Interviewer: What chemical problem does this site on RusA, a bacterial crossover junction endodeoxyribonuclease, pose?

Designer: A binder must cover a largely helical patch of small and nonpolar side chains while accommodating the arginines and lysine around it. The structures and effects here all come from prediction, with no binding measured.

Interviewer: The target sequence is MSPHDRLLELPYPPSVNHIWRRLGSRTVLSREGRRYRASVCAALAVMRVVRMSGRLEVRVTVCPPDNRRRDLDNVQKALLDALAKGGAYRDDSQIDRLMVERGPVTPGGKVLVVITQMPGSTGEHA

The starting minibinder, our first template, is DFFDFLKEQIKQITSIDELRDFVARVTRAFKESIKDDDDDGDDDDLDEFFKEFRKMFAKMFKKLAKKQ

Predicted starting complex, target first:
């Protein structure tokens, strides 16, 4: 397993309905959204995640906190934005392949992330 | 659950220098997470979060100081 295939264990994000709010004409993070972003940023710092350049593959395993029905794509935007803010990569536009799967129900919930640099991505089109 | 994660990471720290580096990295990440927000004074909800984090650091600092 390459050093870039480390499994990142991250907090489960709040629901889409609770992560964003309107501020005038703008959409901004809610209080819950800001706490989530801070948690991810701190977790990445603790794990000493190195910023990856070039074209990326991101694999996400979503482990929900209970058996309630949840769409898999409900977590993606908040998670991917938090990963960029925390320094895993500069911008989610670097992601050429995003794979999302459902994992086992886990008390408190969690998200497992693997970020892999794609072949031939040494900055030619970044 | 996030504080449980931090507790497990802190337990693996074996020196005061390592702890100081850990604290500095988390503090920087916290600052970066709010850097582009539109309200400079809107830190109250994160301040309580960071306060608990600092309590965990103080306990570990005392523990490591005793082992030296």
């Amino acid at each position: 397993m390459s050093p870039h295939d480390r499994l990142l264990e991250l907090p489960y994000p709040p629901s889409v309905n609770h992560i964003w709010r309107r501020l005038g004409s703008r959409t901004v993070l809610s209080r819950e959204g800001r706490r989530y972003r801070a948690s991810v940023c701190a977790a990445l710092a603790v794990m000493r995640v190195v910023r990856m350049s070039g074209r990326l593959e991101v694999r996400v395993t979503v482990c929900p906190p209970d058996n309630r029905r949840r769409d898999l794509d409900n977590v993606q935007k908040a998670l991917l934005d938090a990963l960029a803010k925390g320094g895993a990569y500069r911008d989610d536009s670097q992601i050429d392949r995003l794979m999302v799967e459902r994992g086992p129900v886990t008390p408190g919930g969690k998200v497992l992330v693997v970020i892999t640099q794609m072949p031939g991505s040494t900055g030619e089109h970044a | 659950d996030f504080f449980d994660f931090l507790k497990e990471q802190i337990k693996q720290i074996t020196s005061i220098d390592e702890l100081r580096d850990f604290v500095a990295r988390v503090t920087r990440a916290f600052k970066e997470s709010i850097k582009d927000d539109d309200d400079d004074g809107d830190d109250d909800d994160l301040d309580e979060f960071f306060k608990e984090f600092r309590k965990m650091f103080a306990k570990m600092f005392k523990k490591l100081a005793k082992k030296q």

What does the mutant S33V/F49L do?

Designer: It is predicted to weaken binding. In the template, Ser33 in helix 2 sits against the target's Arg37, Ala38 and Cys41, and Phe49 in helix 3 rests on its Arg35. The mutant cannot be placed reliably, so neither mutation can be singled out.

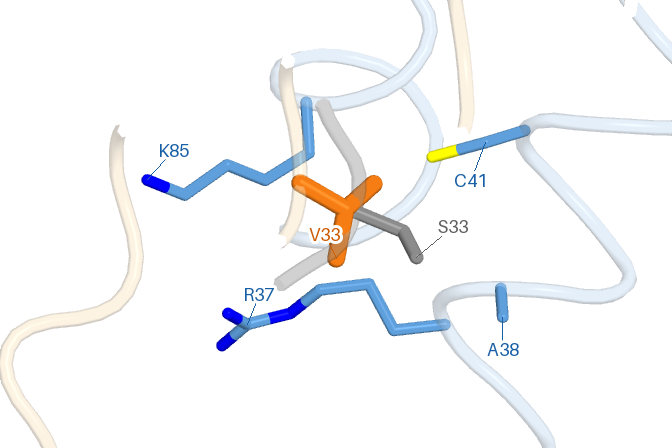
S33V near the target's Arg37, Ala38, Cys41 and Lys85, with the old side chain gray, the new one orange and target residues blue. Throughout, dashed lines are the polar contacts of just the one model drawn; the text goes by what most predictions agree on, which may be fewer bonds.

Interviewer: And E32I/D43Q?

Designer: Predicted affinity is higher, and this becomes the template. Position 32 in helix 2 only grazes the target's Lys85 either way, and position 43 in helix 3 makes no lasting contact. The effect may be indirect: the binder's Lys35 gains a backbone hydrogen bond to Lys85, replacing Asp36's salt bridge, and its Asp39 pairs with the target's Arg34.

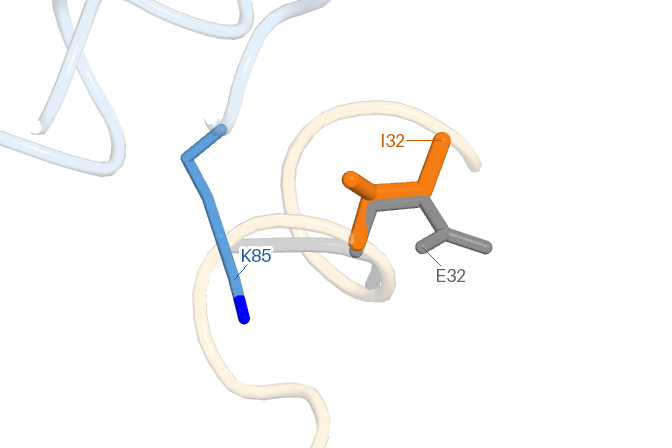
E32I beside the target's Lys85.

Interviewer: What about I32M?

Designer: It is predicted to be deleterious. Met32 makes its own backbone hydrogen bond to the target's Lys85, but the one from the binder's Lys35 disappears. Isoleucine may position the following loop better.

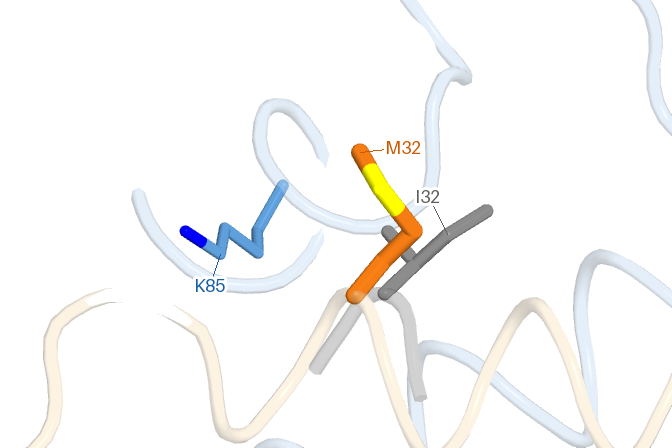
I32M beside the target's Lys85.

Interviewer: How does R25E fare?

Designer: Predicted affinity is far lower. Arg25 in helix 2 hydrogen-bonds to the backbone of the target's Ala45 and lies against its Arg48. Glutamate looks like the better charge match, yet no dependable pose emerges. Arginine's reach and hydrogen bonding probably outweigh the repulsion.

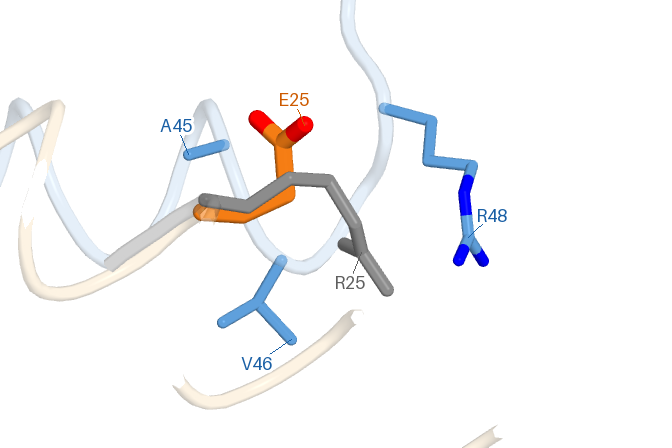
R25E with the target's Ala45, Val46 and Arg48.

Interviewer: And I32D/D38W?

Designer: The pair is predicted to weaken binding. Tryptophan removes the salt bridge from loop residue Asp38 to the target's Arg26 and offers no stable replacement. Asp32 only brushes the target's Lys85, whose partner reverts from the binder's Lys35 to Asp36. Either mutation could be responsible.

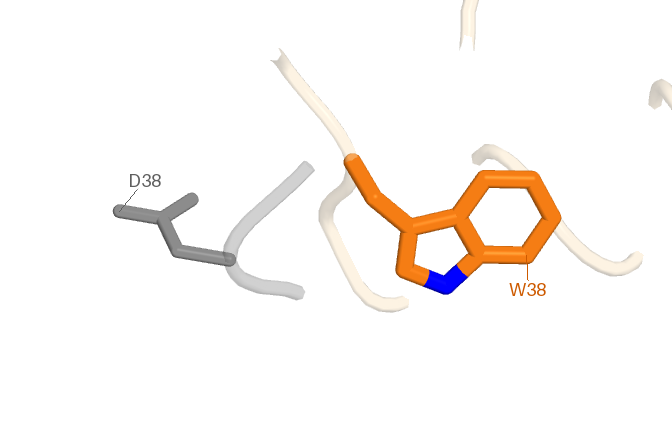
D38W, with the old binder laid onto the new pose and no target residue near enough to draw.

Interviewer: What happens with A29G/F49Y?

Designer: It is predicted to strengthen binding and is carried forward. Tyr49 stays on the target's Arg35 and adds a hydrogen bond to its Ser39. Gly29 in helix 2 loosens contact with the target's Cys41 and Ala42, while the binder's Phe50 reaches Ala38. The hydroxyl may help, but the two mutations aren't separated.

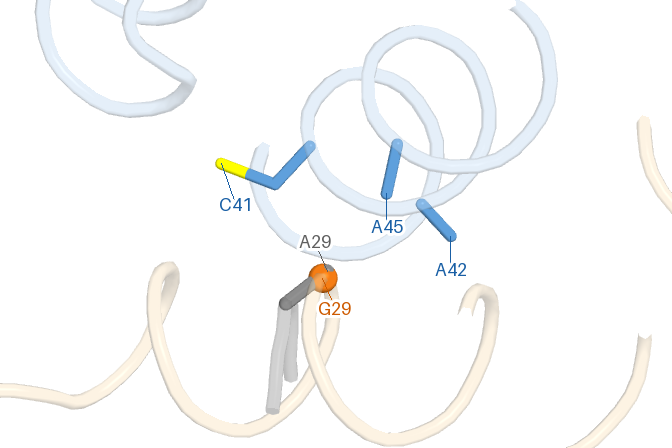
A29G facing the target's Cys41, Ala42 and Ala45.

Interviewer: And L46K, in helix 3?

Designer: Predicted affinity drops. Leu46 lies along the target's Arg34 and Arg35, whereas lysine keeps no contact, and the binder's Phe50 leaves Ala38. Arginine stems can accept a nonpolar neighbor, but their tips probably repel lysine.

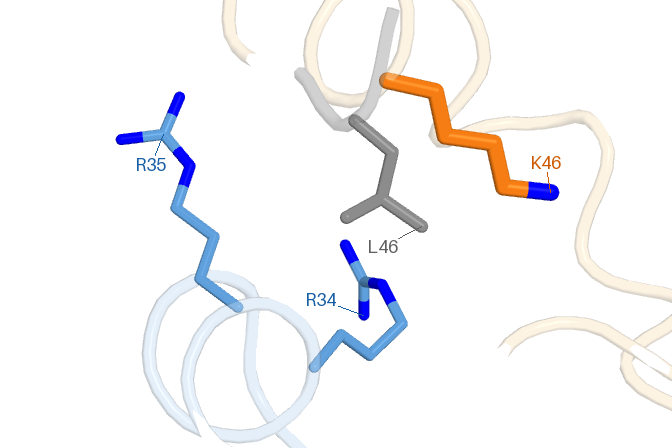
L46K near the target's Arg34 and Arg35.

Interviewer: What about F2P, at the start of helix 1?

Designer: This is predicted to be beneficial, giving a new template. Phe2 touched the target's Pro11, Ser39, Ala42 and Ala43; Pro2 sits against Pro11 and Tyr36. The binder shifts, bringing its Asp1 into a salt bridge with the target's Arg35 and its Phe3 onto Arg35 and Ala38, while its Leu46 disengages. Proline suits a helix's first turn, and its compactness may permit this seating.

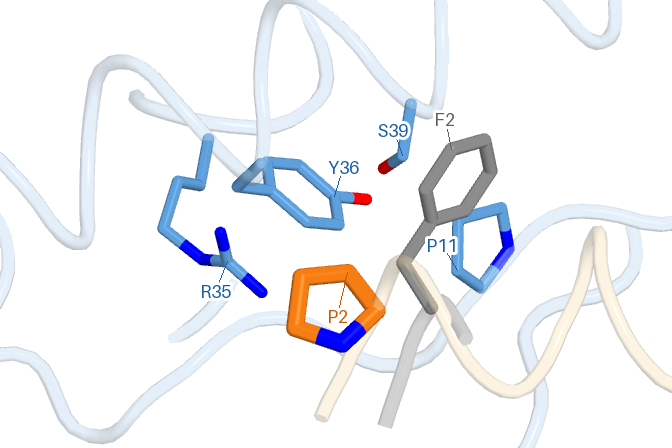
F2P with the target's Pro11, Arg35, Tyr36 and Ser39, the old binder laid onto the new pose.

Interviewer: And P2D/Y49F?

Designer: Binding is predicted to weaken sharply, with a different pose. Asp2 abandons the target's Pro11 and Tyr36 for a salt bridge with Arg35. Phe49 still touches Arg35, but loses tyrosine's contact with the target's Ala38 and its hydrogen bond, which in the template goes to the Arg34 backbone. The new ion pair apparently cannot compensate.

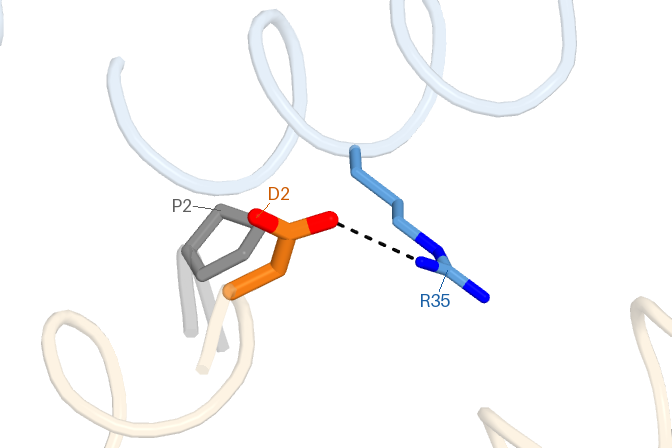
P2D near the target's Arg35, the old binder laid onto the new pose.

Interviewer: How about K35E/Y49Q?

Designer: It is predicted to be neutral, so the template stays. Loop position 35 bonds to the target's Lys85 through the backbone, which survives the charge reversal. Gln49 gives up tyrosine's contacts but hydrogen-bonds to the target's Arg35, suggesting that a ring is dispensable in this pairing.

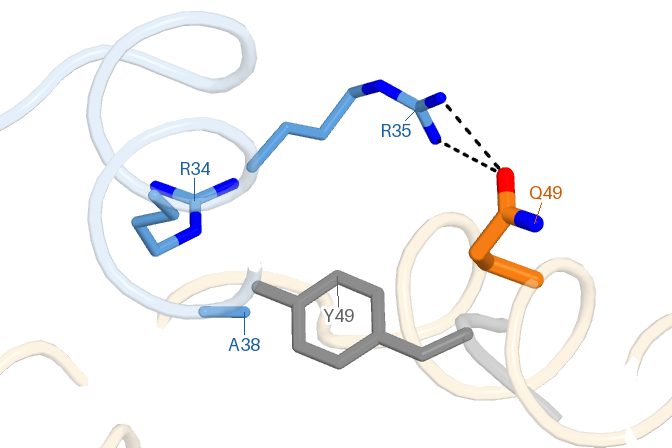
Y49Q with the target's Arg34, Arg35 and Ala38.

Interviewer: And D1S/F22V?

Designer: Predicted affinity falls steeply. Ser1 loses the salt bridge to the target's Arg35. In helix 2, Val22 keeps phenylalanine's contact with the target's Val46 and adds Ala45, but the binder shifts, pulling Pro2 off Pro11 and Tyr36, and Phe3 off Arg35. Lost charge, lost bulk or both may unseat helix 1.

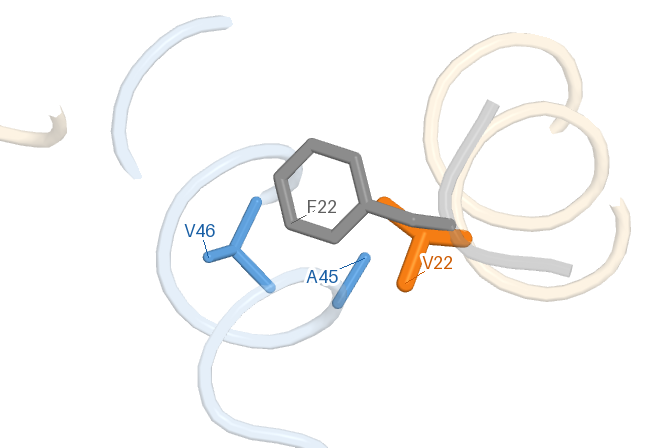
F22V by the target's Ala45 and Val46, the old binder laid onto the new pose.

Interviewer: What does S33A/K35E do?

Designer: Predicted affinity is about the same. Ala33 fits against the target's Arg37, Ala38 and Cys41 as serine does, and the backbone hydrogen bonds to its Arg37 and Lys85 persist. The hydroxyl seems unnecessary.

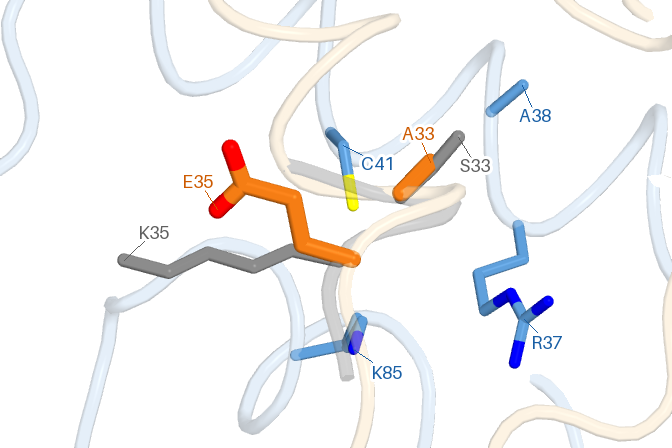
S33A/K35E with the target's Arg37, Ala38, Cys41 and Lys85.

Interviewer: And F3K/L6I, both in helix 1?

Designer: Together they are predicted to be deleterious. Phe3 covers the target's Arg35, Ala38 and Ser39, while lysine only skims Ser39. Leu6 spans the target's Ser39, Ala42 and Ala43, while isoleucine retains just Ala42. The binder's Asp1 and Glu48 also lose their salt bridges to Arg35. Both replacements seem to fit this surface less well.

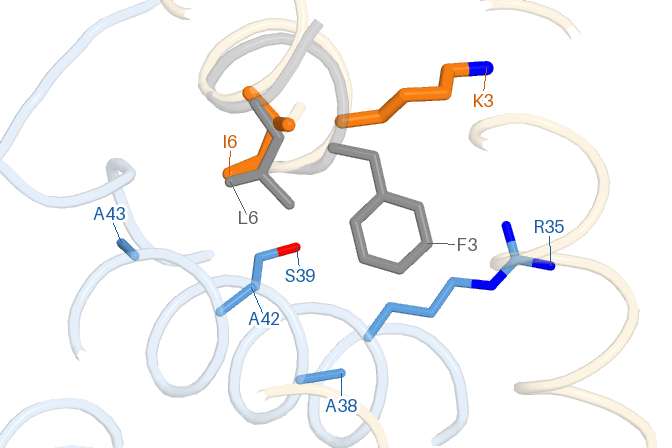
F3K/L6I facing the target's Arg35, Ala38, Ser39, Ala42 and Ala43.

Interviewer: What about D21Y, in helix 2?

Designer: It is predicted to be neutral and is not kept. The salt bridge to the target's Arg48 gives way to tyrosine lying against that arginine and hydrogen-bonding to the target's Val46 backbone, apparently an even exchange.

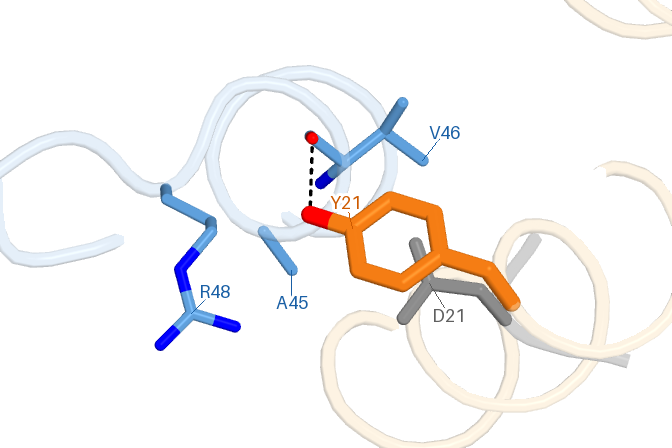
D21Y with the target's Ala45, Val46 and Arg48.

Interviewer: And F3L?

Designer: Predicted affinity is lower. Leucine holds none of phenylalanine's contacts with the target's Arg35, Ala38 and Ser39, and the binder's Asp1, Pro2 and Leu6 lose contacts too, although helix 3 gains some. Being nonpolar seems insufficient here; the broad ring probably steadies helix 1.

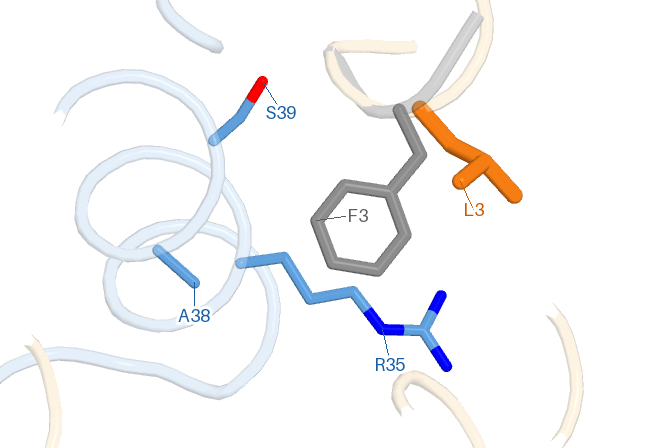
F3L near the target's Arg35, Ala38 and Ser39.

Interviewer: How does K59A fare?

Designer: No real change in binding is predicted. Neither side chain at this helix 3 position engages the target.

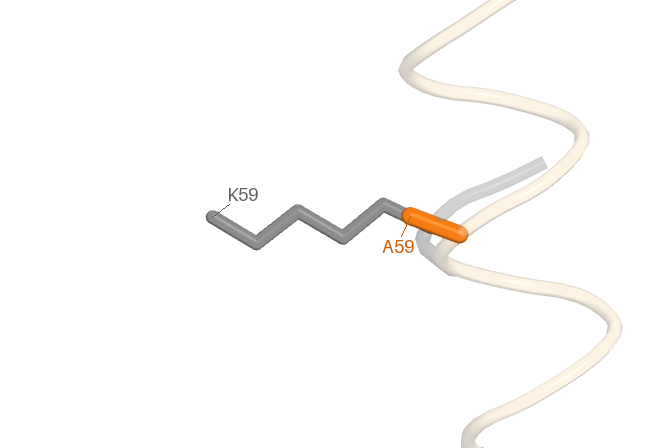
K59A, with no target residue near enough to draw.

Interviewer: And I10L?

Designer: It too is predicted to be neutral. This conservative swap in helix 1 has no lasting target contact before or after.

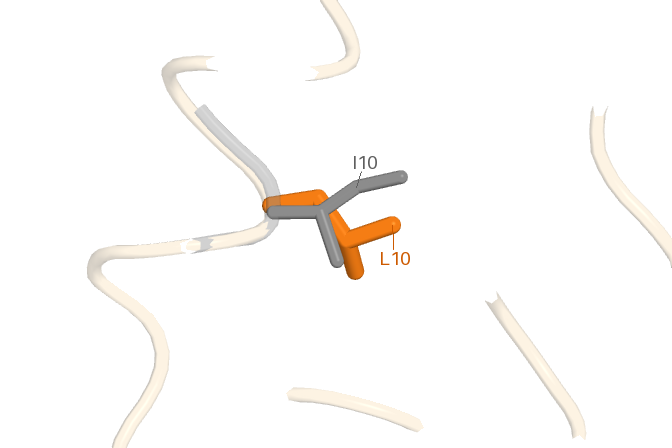
I10L, with no target residue near enough to draw.

Interviewer: Which design is best overall?

Designer: The template carrying F2P/A29G/E32I/D43Q/F49Y, with a confidently modelled interface and far higher predicted affinity than the start. Its sequence is DPFDFLKEQIKQITSIDELRDFVARVTRGFKISIKDDDDDGDQDDLDEYFKEFRKMFAKMFKKLAKKQ

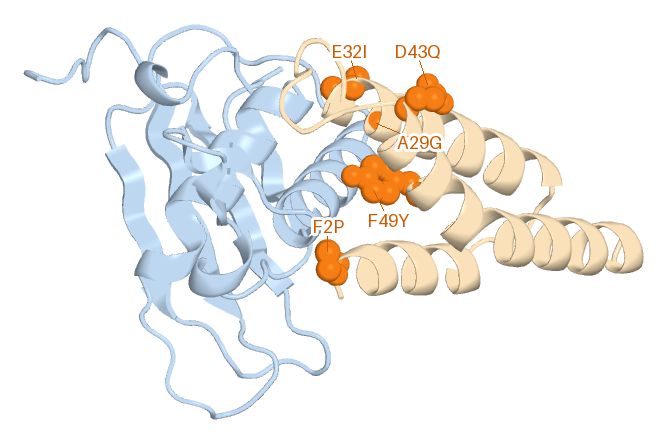
The final complex, with the target pale blue, the binder pale orange and side chains that differ from the start as orange spheres.

Interviewer: So what does this target want from a binder?

Designer: The predictions favor compact Pro2 against the target's Pro11 and Tyr36, and aromatic Phe3 over its Arg35, Ala38 and Ser39. The binder's nonpolar Leu6, Phe22, Val26 and Phe30 cover the target helix from Ala38 to Val46. They also favor arginine at binder position 25, isoleucine at 32, small serine or alanine at 33, and a hydrogen-bonding tyrosine or glutamine at 49, though the evidence for 33 and 49 comes from paired mutations. Acidic binder residues, including Asp1, Asp37, Asp39, Asp45 and Glu48, meet the surrounding arginines, while positions 10, 21, 35 and 59 tolerate the changes tried.

The predictions argue against leucine at binder position 3, methionine at 32 and lysine at 46, and against choosing by charge alone, as with glutamate at 25.